Designing a minibinder against a DUF3630 protein from Colwellia

The site on this DUF3630 domain-containing protein from Colwellia posed a problem of mixed chemistry. Aromatic rings lay among small polar side chains, several acids and an arginine, so a binder had to cover greasy surface while accommodating the charges beside it. All structures and outcomes here, including every statement about binding, came from calculation rather than experiment.

The target sequence was: MLSKQHTINLISTIDNQITITFNTEWFQEDISTLSQLILSKIFHHQLKEKIIGADRENLRFTWQASEFLLNFDYYSQSCWVNAHDEVSQMTIPALHELLTASSSQ

The starting minibinder, 89 residues long, was: MNFYNKIITPKERQRHQIFQEILKDEVMKLTGLSYEEVAKILRELYRRGELKKEFHEAFEAVNNGDKEEVEKLKKEMIKKFLEFLEKEK

Predicted structure:
């Protein structure tokens, strides 16, 4: 039996949103695994809410007093993190650096 | 190039999401199904590989401003949706 392994491919910040790609195609049932792959790299985050919508999933979490959404849309195979509010946008660069430092491991 | 490992911009993503919502709205009007029912069936068709090509081509079409191709793909996707419903009856 072949096991599927997902790994983070690229992390890039565009228009103050952190775009994340993976090495393999993924589906809705993979999102819980993918979100843990990302969130486990964000030391001291606090997960606040998980919203499973009809087409998309997002997880709201806090880190360093800032609030973020981790989003998945499998129709476009896209995953991104955006700030939940304007104040938290200022912390996006620090979160990007954390994710890129952690993924090199 | 594989669709799943391509960096897409927030604007490109937004255009595709608008297409997704228009598609669902049109299917709802044609079938009388709820938003949640339409979304569930679209997810199943995508997972089966039935609409994967169309969603990928729609991404390029909306971002190239090719309105004729967008309408063509939307109609093809609706046709596949309606055919799926007939098979499941």
């Amino acid at each position: 039996m072949l096991s599927k392994q997902h790994t983070i491919n690229l992390i890039s910040t565009i228009d103050n949103q952190i775009t994340i790609t993976f090495n393999t195609e993924w589906f809705q049932e993979d999102i819980s695994t993918l979100s843990q792959l990302i969130l486990s790299k964000i030391f001291h985050h606090q997960l606040k809410e998980k919203i499973i919508g009809a087409d998309r999933e997002n997880l709201r979490f806090t880190w360093q007093a800032s609030e973020f959404l981790l989003n998945f849309d499998y129709y476009s195979q896209s995953c991104w993190v955006n700030a939940h509010d304007e104040v938290s946008q200022m912390t996006i660069p620090a979160l990007h650096e954390l994710l890129t430092a952690s993924s090199s491991q | 190039m594989n669709f799943y490992n391509k960096i897409i911009t927030p604007k490109e993503r937004q255009r595709h999401q608008i297409f997704q919502e228009i598609l669902k709205d049109e299917v709802m009007k044609l079938t009388g199904l709820s938003y949640e029912e339409v979304a569930k069936i679209l997810r199943e068709l995508y997972r089966r590989g039935e609409l994967k090509k169309e969603f990928h081509e729609a991404f390029e079409a909306v971002n190239n401003g090719d309105k004729e191709e967008v309408e063509k793909l939307k109609k093809e996707m609706i046709k596949k949706f309606l055919e799926f419903l007939e098979k499941e009856k």

The binder met the target with an N-terminal loop and three helices. Each variant was made from the working design, the best one up to that point, and compared with it.

Variant 1. Pro10→Ile and Gln17→Ser altered the binder's first helix, where the proline had rested on target Ile14 and Gln17, and the glutamine on target Arg56. The pair was predicted to destabilize the complex severely. Ile10 lay against target Asp15 and Gln17, Ser17 hydrogen-bonded to Arg56, and binder Thr9 lost Ile14. Removing proline may have disturbed the start of the helix, though either mutation could have been responsible.

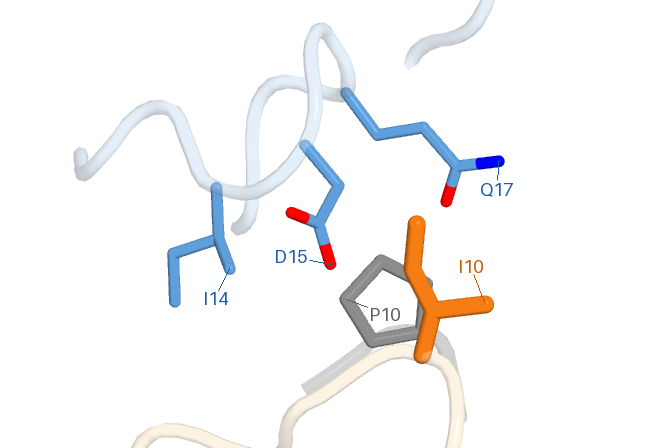
Pro10→Ile near target Ile14, Asp15 and Gln17, with the old side chain gray, the new one orange and target residues blue. Dashes in these pictures mark polar contacts in a single prediction; some don't hold up in repeat predictions, and the text doesn't count them.

Variant 2. Phe55→Ile replaced a ring in the binder's third helix that had leaned on target Tyr75. This was predicted to be damaging. Isoleucine still reached Tyr75, but binder Tyr46 lost target Phe27. A short, branched side chain probably covered the tyrosine less well than a flat ring.

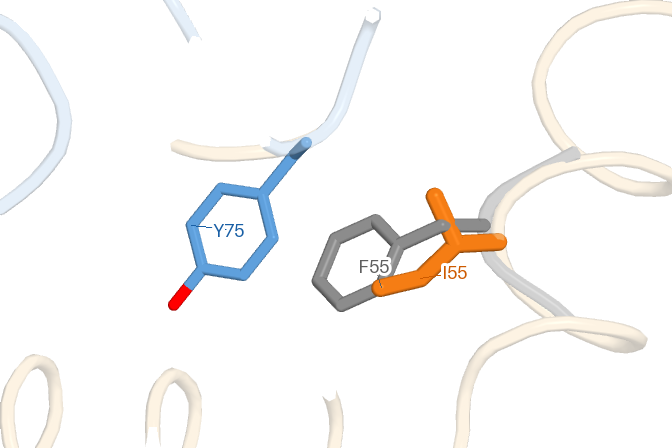
Phe55→Ile beside target Tyr75.

Variant 3. Ile7→Gly came with Arg13→Glu. The loop isoleucine had covered target Leu10, Thr19 and Thr21, while the first-helix arginine had hydrogen-bonded to target Gln17 and lain against Trp80. The combination was predicted to be highly damaging. No reliable binding arrangement emerged, so new contacts could not be read. Losing a hydrophobic side chain and reversing a charge were both plausible causes.

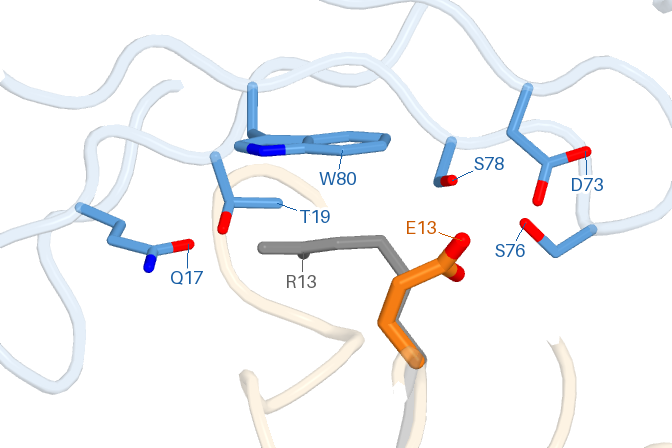
Arg13→Glu, with the variant laid onto the earlier design's pose, near target Gln17, Asp73 and Trp80.

Variant 4. Tyr4→Phe removed the hydroxyl from a binder loop residue that sat against target Asn23, Thr24, Glu25 and Gln77. The mutation was predicted to be tolerated, with no real gain, and the working design stood. Phenylalanine kept the same neighbors, suggesting that the ring did the work.

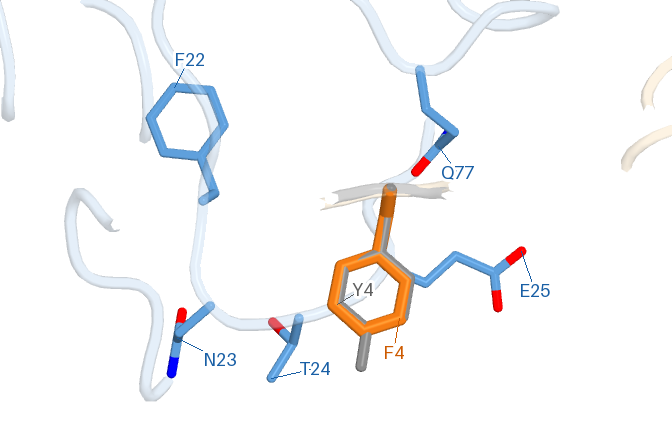
Tyr4→Phe among target Asn23, Thr24, Glu25 and Gln77.

Variant 5. Thr9→Phe and Lys24→Tyr introduced aromatic rings into the binder's loop and first helix. The threonine had touched target Ile14, and the lysine had formed a salt bridge with target Asp55, close to Arg56. Together they were predicted to destabilize the complex. Phe9 kept Ile14, but Tyr24 only grazed the target, and binder His16 and Gln20 lost Tyr75. The missing salt bridge was a likely, though unisolated, cost.

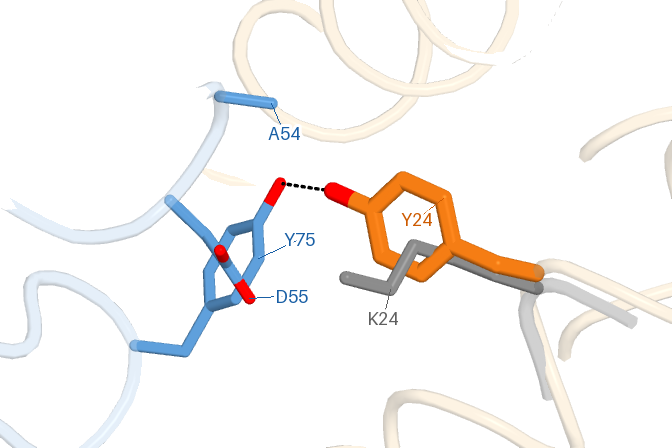
Lys24→Tyr near target Ala54, Asp55 and Tyr75.

Variant 6. Arg13→Gln neutralized the binder residue that bridged target Gln17 and Trp80. The prediction was that this would be damaging. Glutamine stayed against Trp80 but lost the hydrogen bond to Gln17. Arginine probably fitted better because it could reach that partner while presenting a positive charge to the tryptophan ring.

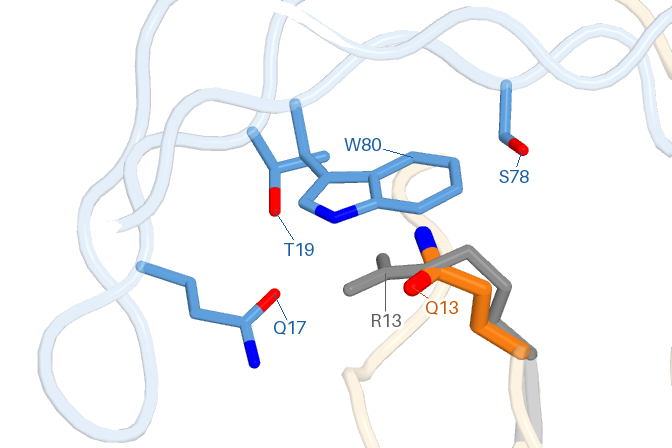
Arg13→Gln near target Gln17, Thr19, Ser78 and Trp80.

Variant 7. Ile8→Tyr and Gln17→Arg changed a binder loop residue that touched target Ser76 and a first-helix residue that touched target Arg56. The pair was predicted to be advantageous, and this variant became the working design. Tyr8 brushed target Thr19, Ser76 and Ser78, while Arg17 sat near the like charge of Arg56, which hardly explained a gain. Elsewhere, binder Arg47 reached target Phe27 and binder Phe59 reached Ser76, while Tyr35 and Ala39 left target Ala54. The binder may have settled differently, but neither mutation could be credited alone.

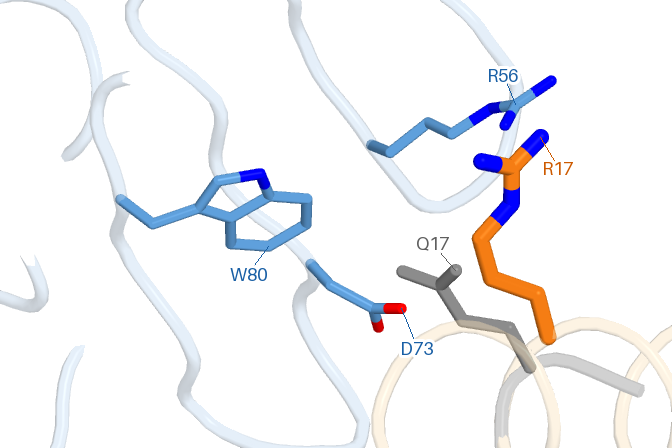
Gln17→Arg near target Arg56, Asp73 and Trp80.

Variant 8. Asn5→Ser shortened a binder loop residue that hydrogen-bonded to target Asn9. Predicted stability was essentially unchanged, and the mutation was not kept. Serine merely skimmed target Asn9, Leu10 and Thr21, so the original hydrogen bond appeared to be worth little.

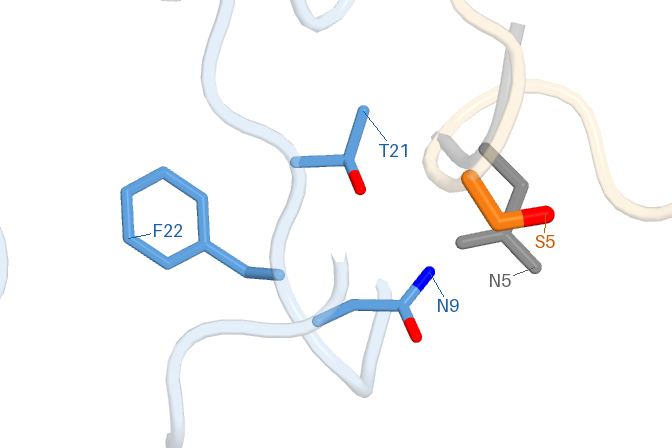
Asn5→Ser near target Asn9, Thr21 and Phe22.

Variant 9. Tyr8→Leu was paired with Asp25→Asn. The binder's tyrosine had lain lightly over target Thr19, Ser76 and Ser78, and its first-helix aspartate had no lasting partner on the target. This variant was predicted to destabilize the complex. Leu8 made only glancing contacts, and Asn25 remained unengaged. Tyrosine may have suited these hydroxyl-bearing residues better, although the lost negative charge could also have mattered.

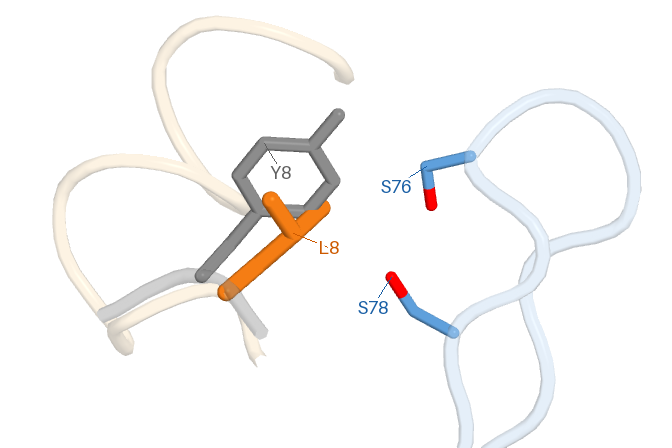
Tyr8→Leu beside target Ser76 and Ser78.

Variant 10. Val62→Ile added a methylene group in the binder's third helix, at a position with no persistent target contact. It was predicted to stabilize the complex and was carried into the working design. Ile62 also stayed clear of the target, but binder Phe3 gained contact with target Glu25. Better packing within the binder might have positioned the loop, though the contacts did not establish a cause.

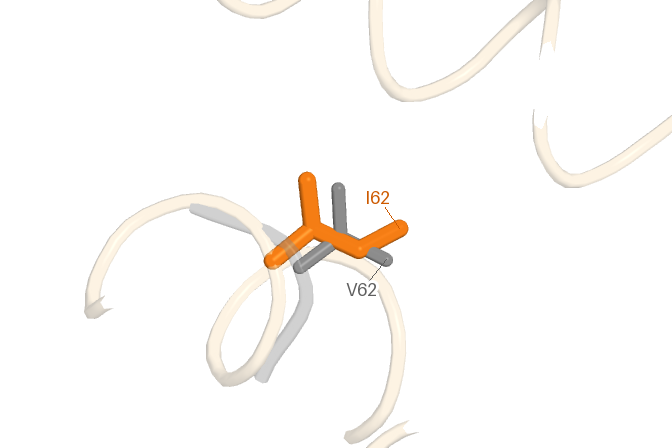
Val62→Ile, with no target residue close enough to be drawn.

Variant 11. Arg13→Glu and Phe55→Trp altered the binder's contact with target Gln17 and Trp80 and its contact with target Tyr75, respectively. A large destabilization was predicted. Glu13 kept Trp80 and hydrogen-bonded to target Ser78 and, through its backbone, to Arg56, but it lost Gln17 and sat near the acidic Asp73. Trp55 still touched Tyr75, while binder Phe3 and Asn5 lost contacts. Repulsion at position 13 would fit the earlier preference for arginine, although the bulkier ring may have contributed.

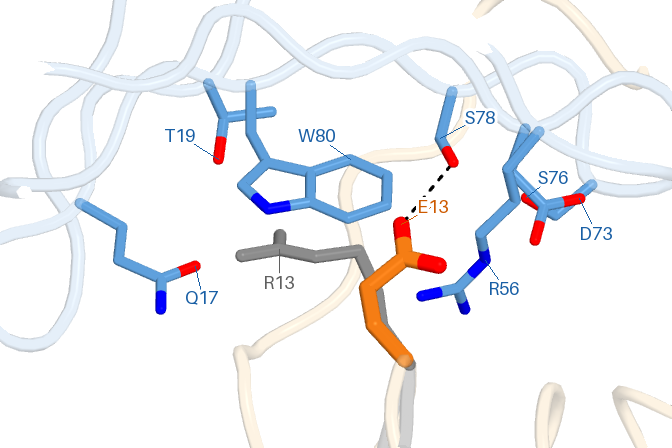
Arg13→Glu among target Gln17, Arg56, Asp73, Ser78 and Trp80.

Variant 12. Lys52→Glu reversed the charge of a residue in the binder's third helix that formed a salt bridge with target Glu25. This single mutation was predicted to be severely damaging. The new glutamate faced Glu25, binder Phe3 lost that same residue, and binder His56 lost target Tyr75 and Ser76. Turning attraction into repulsion probably loosened the surrounding interface as well.

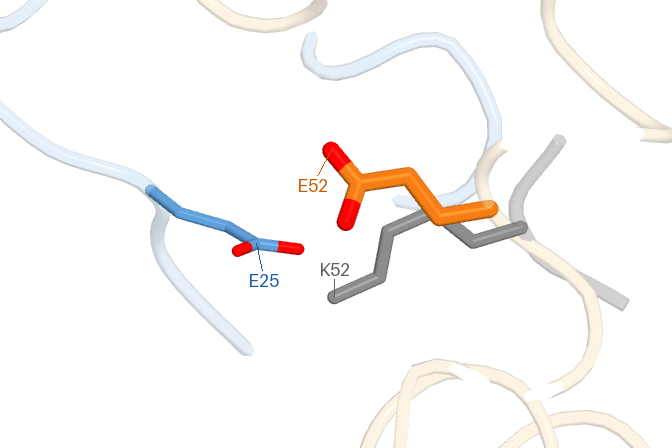
Lys52→Glu opposite target Glu25.

Variant 13. Thr9→Ser took a methyl group from the binder loop residue resting on target Ile14. The complex was predicted to be less stable. Serine only brushed Ile14 and Asp15, and binder His56 again lost its partners. Threonine's methyl probably supplied a useful hydrophobic contact with the isoleucine.

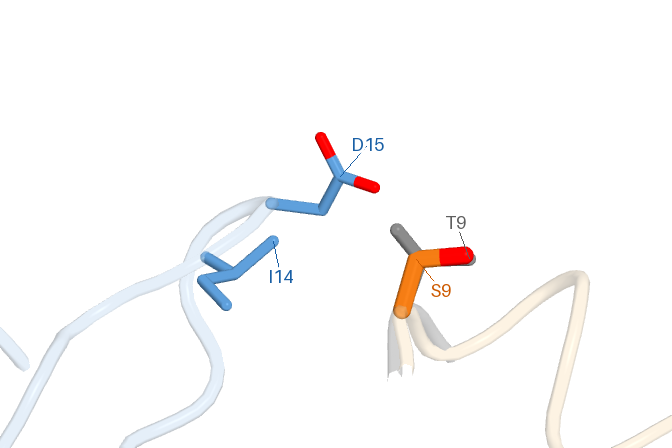
Thr9→Ser near target Ile14 and Asp15.

Variant 14. Asn5→Asp and Ile7→Val both fell in the binder's loop, where the asparagine had bonded to target Asn9 and the isoleucine had covered target Leu10, Ile14 and Thr19. The pair was predicted to be tolerated, without benefit, and was set aside. Asp5 lost the hydrogen bond, Val7 retained only Thr19, and binder Phe3 lost its contacts. This stretch of loop apparently had some room for conservative changes.

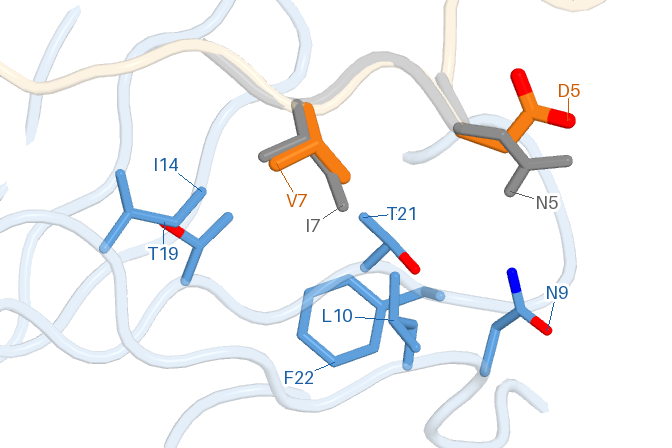
Ile7→Val and Asn5→Asp near target Asn9, Leu10, Ile14, Thr19 and Thr21.

Variant 15. Lys24→Arg and Phe55→Leu replaced the binder's salt-bridge partner for target Asp55 and its ring against target Tyr75. The two were predicted to be damaging in combination. Arg24 held no lasting contact despite its positive charge, while Leu55 still met Tyr75. Either could have carried the cost, since the salt bridge was gone and an aliphatic residue at position 55 had already fared poorly.

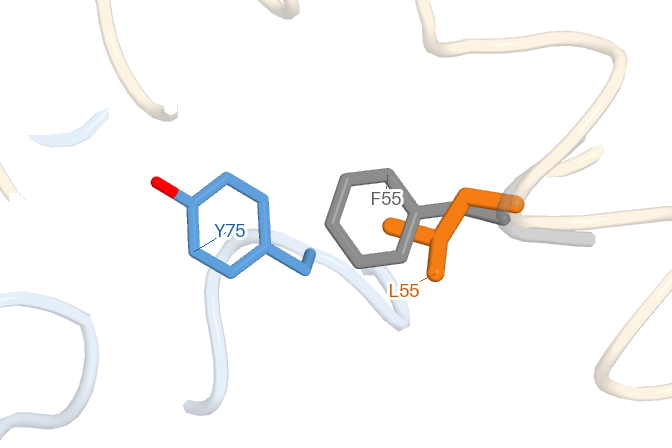
Phe55→Leu beside target Tyr75.

Variant 16. Tyr8→Pro changed the binder loop residue that, in the current working design, rested on target Ser76. It was predicted to destabilize the complex greatly. Proline made only faint contact with target Ile14, Thr19 and Ser78. Binder Asn5 lost its hydrogen bond to target Asn9, and binder Tyr46 lost its bond to the Tyr75 backbone. Proline probably distorted the loop in addition to removing the aromatic surface.

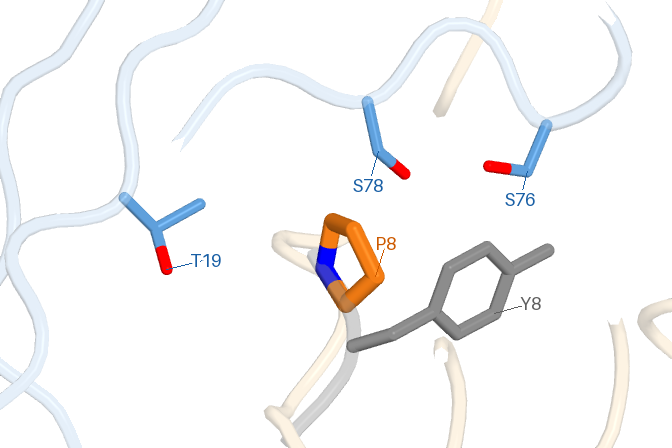
Tyr8→Pro near target Thr19, Ser76 and Ser78.

Variant 17. Tyr4→Thr put a small side chain where the binder's ring had spanned target Asn23, Thr24, Glu25 and Gln77. The mutation was predicted to be damaging. Threonine no longer reached Asn23, and neighboring Phe3 lost target Glu25. Since phenylalanine had been tolerated here, a broad ring seemed to matter more than a hydroxyl.

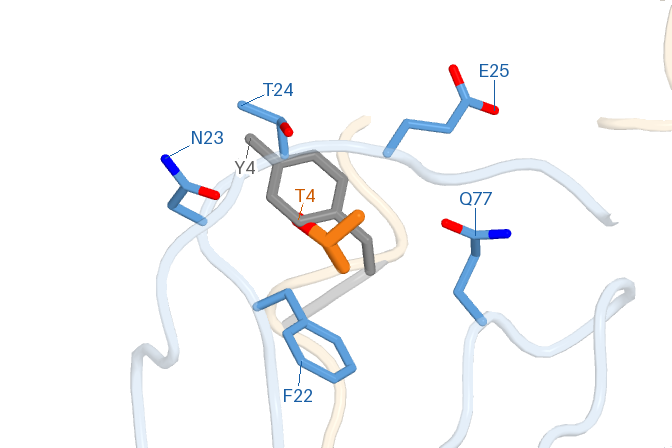
Tyr4→Thr among target Asn23, Thr24, Glu25 and Gln77.

Variant 18. Phe3→Tyr added a hydroxyl to the binder loop ring that lay against target Glu25 and Gln77. The predicted effect was neutral, so the working design was retained. Tyr3 only skimmed target Ser76 and Gln77, suggesting that the exact placement of this ring mattered little.

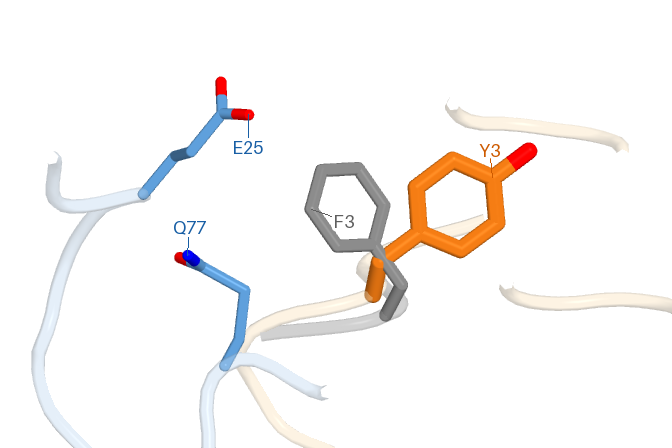
Phe3→Tyr near target Glu25 and Gln77.

The best design overall was variant 10, which carried Ile8→Tyr, Gln17→Arg and Val62→Ile. It was predicted to form a far more stable complex than the starting design, and its interface was modelled with confidence.

Its sequence was: MNFYNKIYTPKERQRHRIFQEILKDEVMKLTGLSYEEVAKILRELYRRGELKKEFHEAFEAINNGDKEEVEKLKKEMIKKFLEFLEKEK

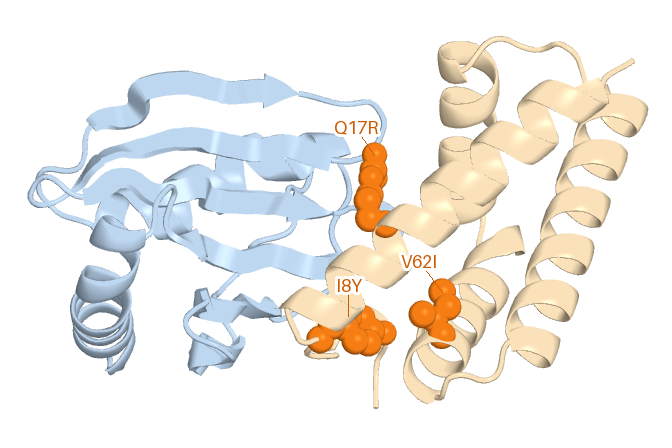
The whole final complex, with the target pale blue, the binder pale orange and the side chains that differ from the start as orange spheres.

The predictions favored a binder with positive charges at particular sites. Lys52 opposite target Glu25 and Arg13 against target Gln17 and Trp80 had the clearest support. Lys24 opposite target Asp55 also appeared useful, though it was never changed alone. Around target Tyr74 and Tyr75, binder Gln20, Arg43, Tyr46, His56 and Phe59 made contacts, as did Arg47 at target Phe27 and Glu29, but none of these was tested.

For packing, the predictions favored phenylalanine at binder position 55 against target Tyr75, either tyrosine or phenylalanine at position 4, tyrosine at 8 and threonine at 9. Isoleucine was preferred to valine at 62, away from the interface, while Arg17 was supported only in combination with Tyr8. Positions 3, 5 and 7 accepted conservative replacements. What the predictions disfavored was an acid facing target Glu25 or Asp73, a proline at binder position 8, and smaller side chains at positions 4, 9 and 55.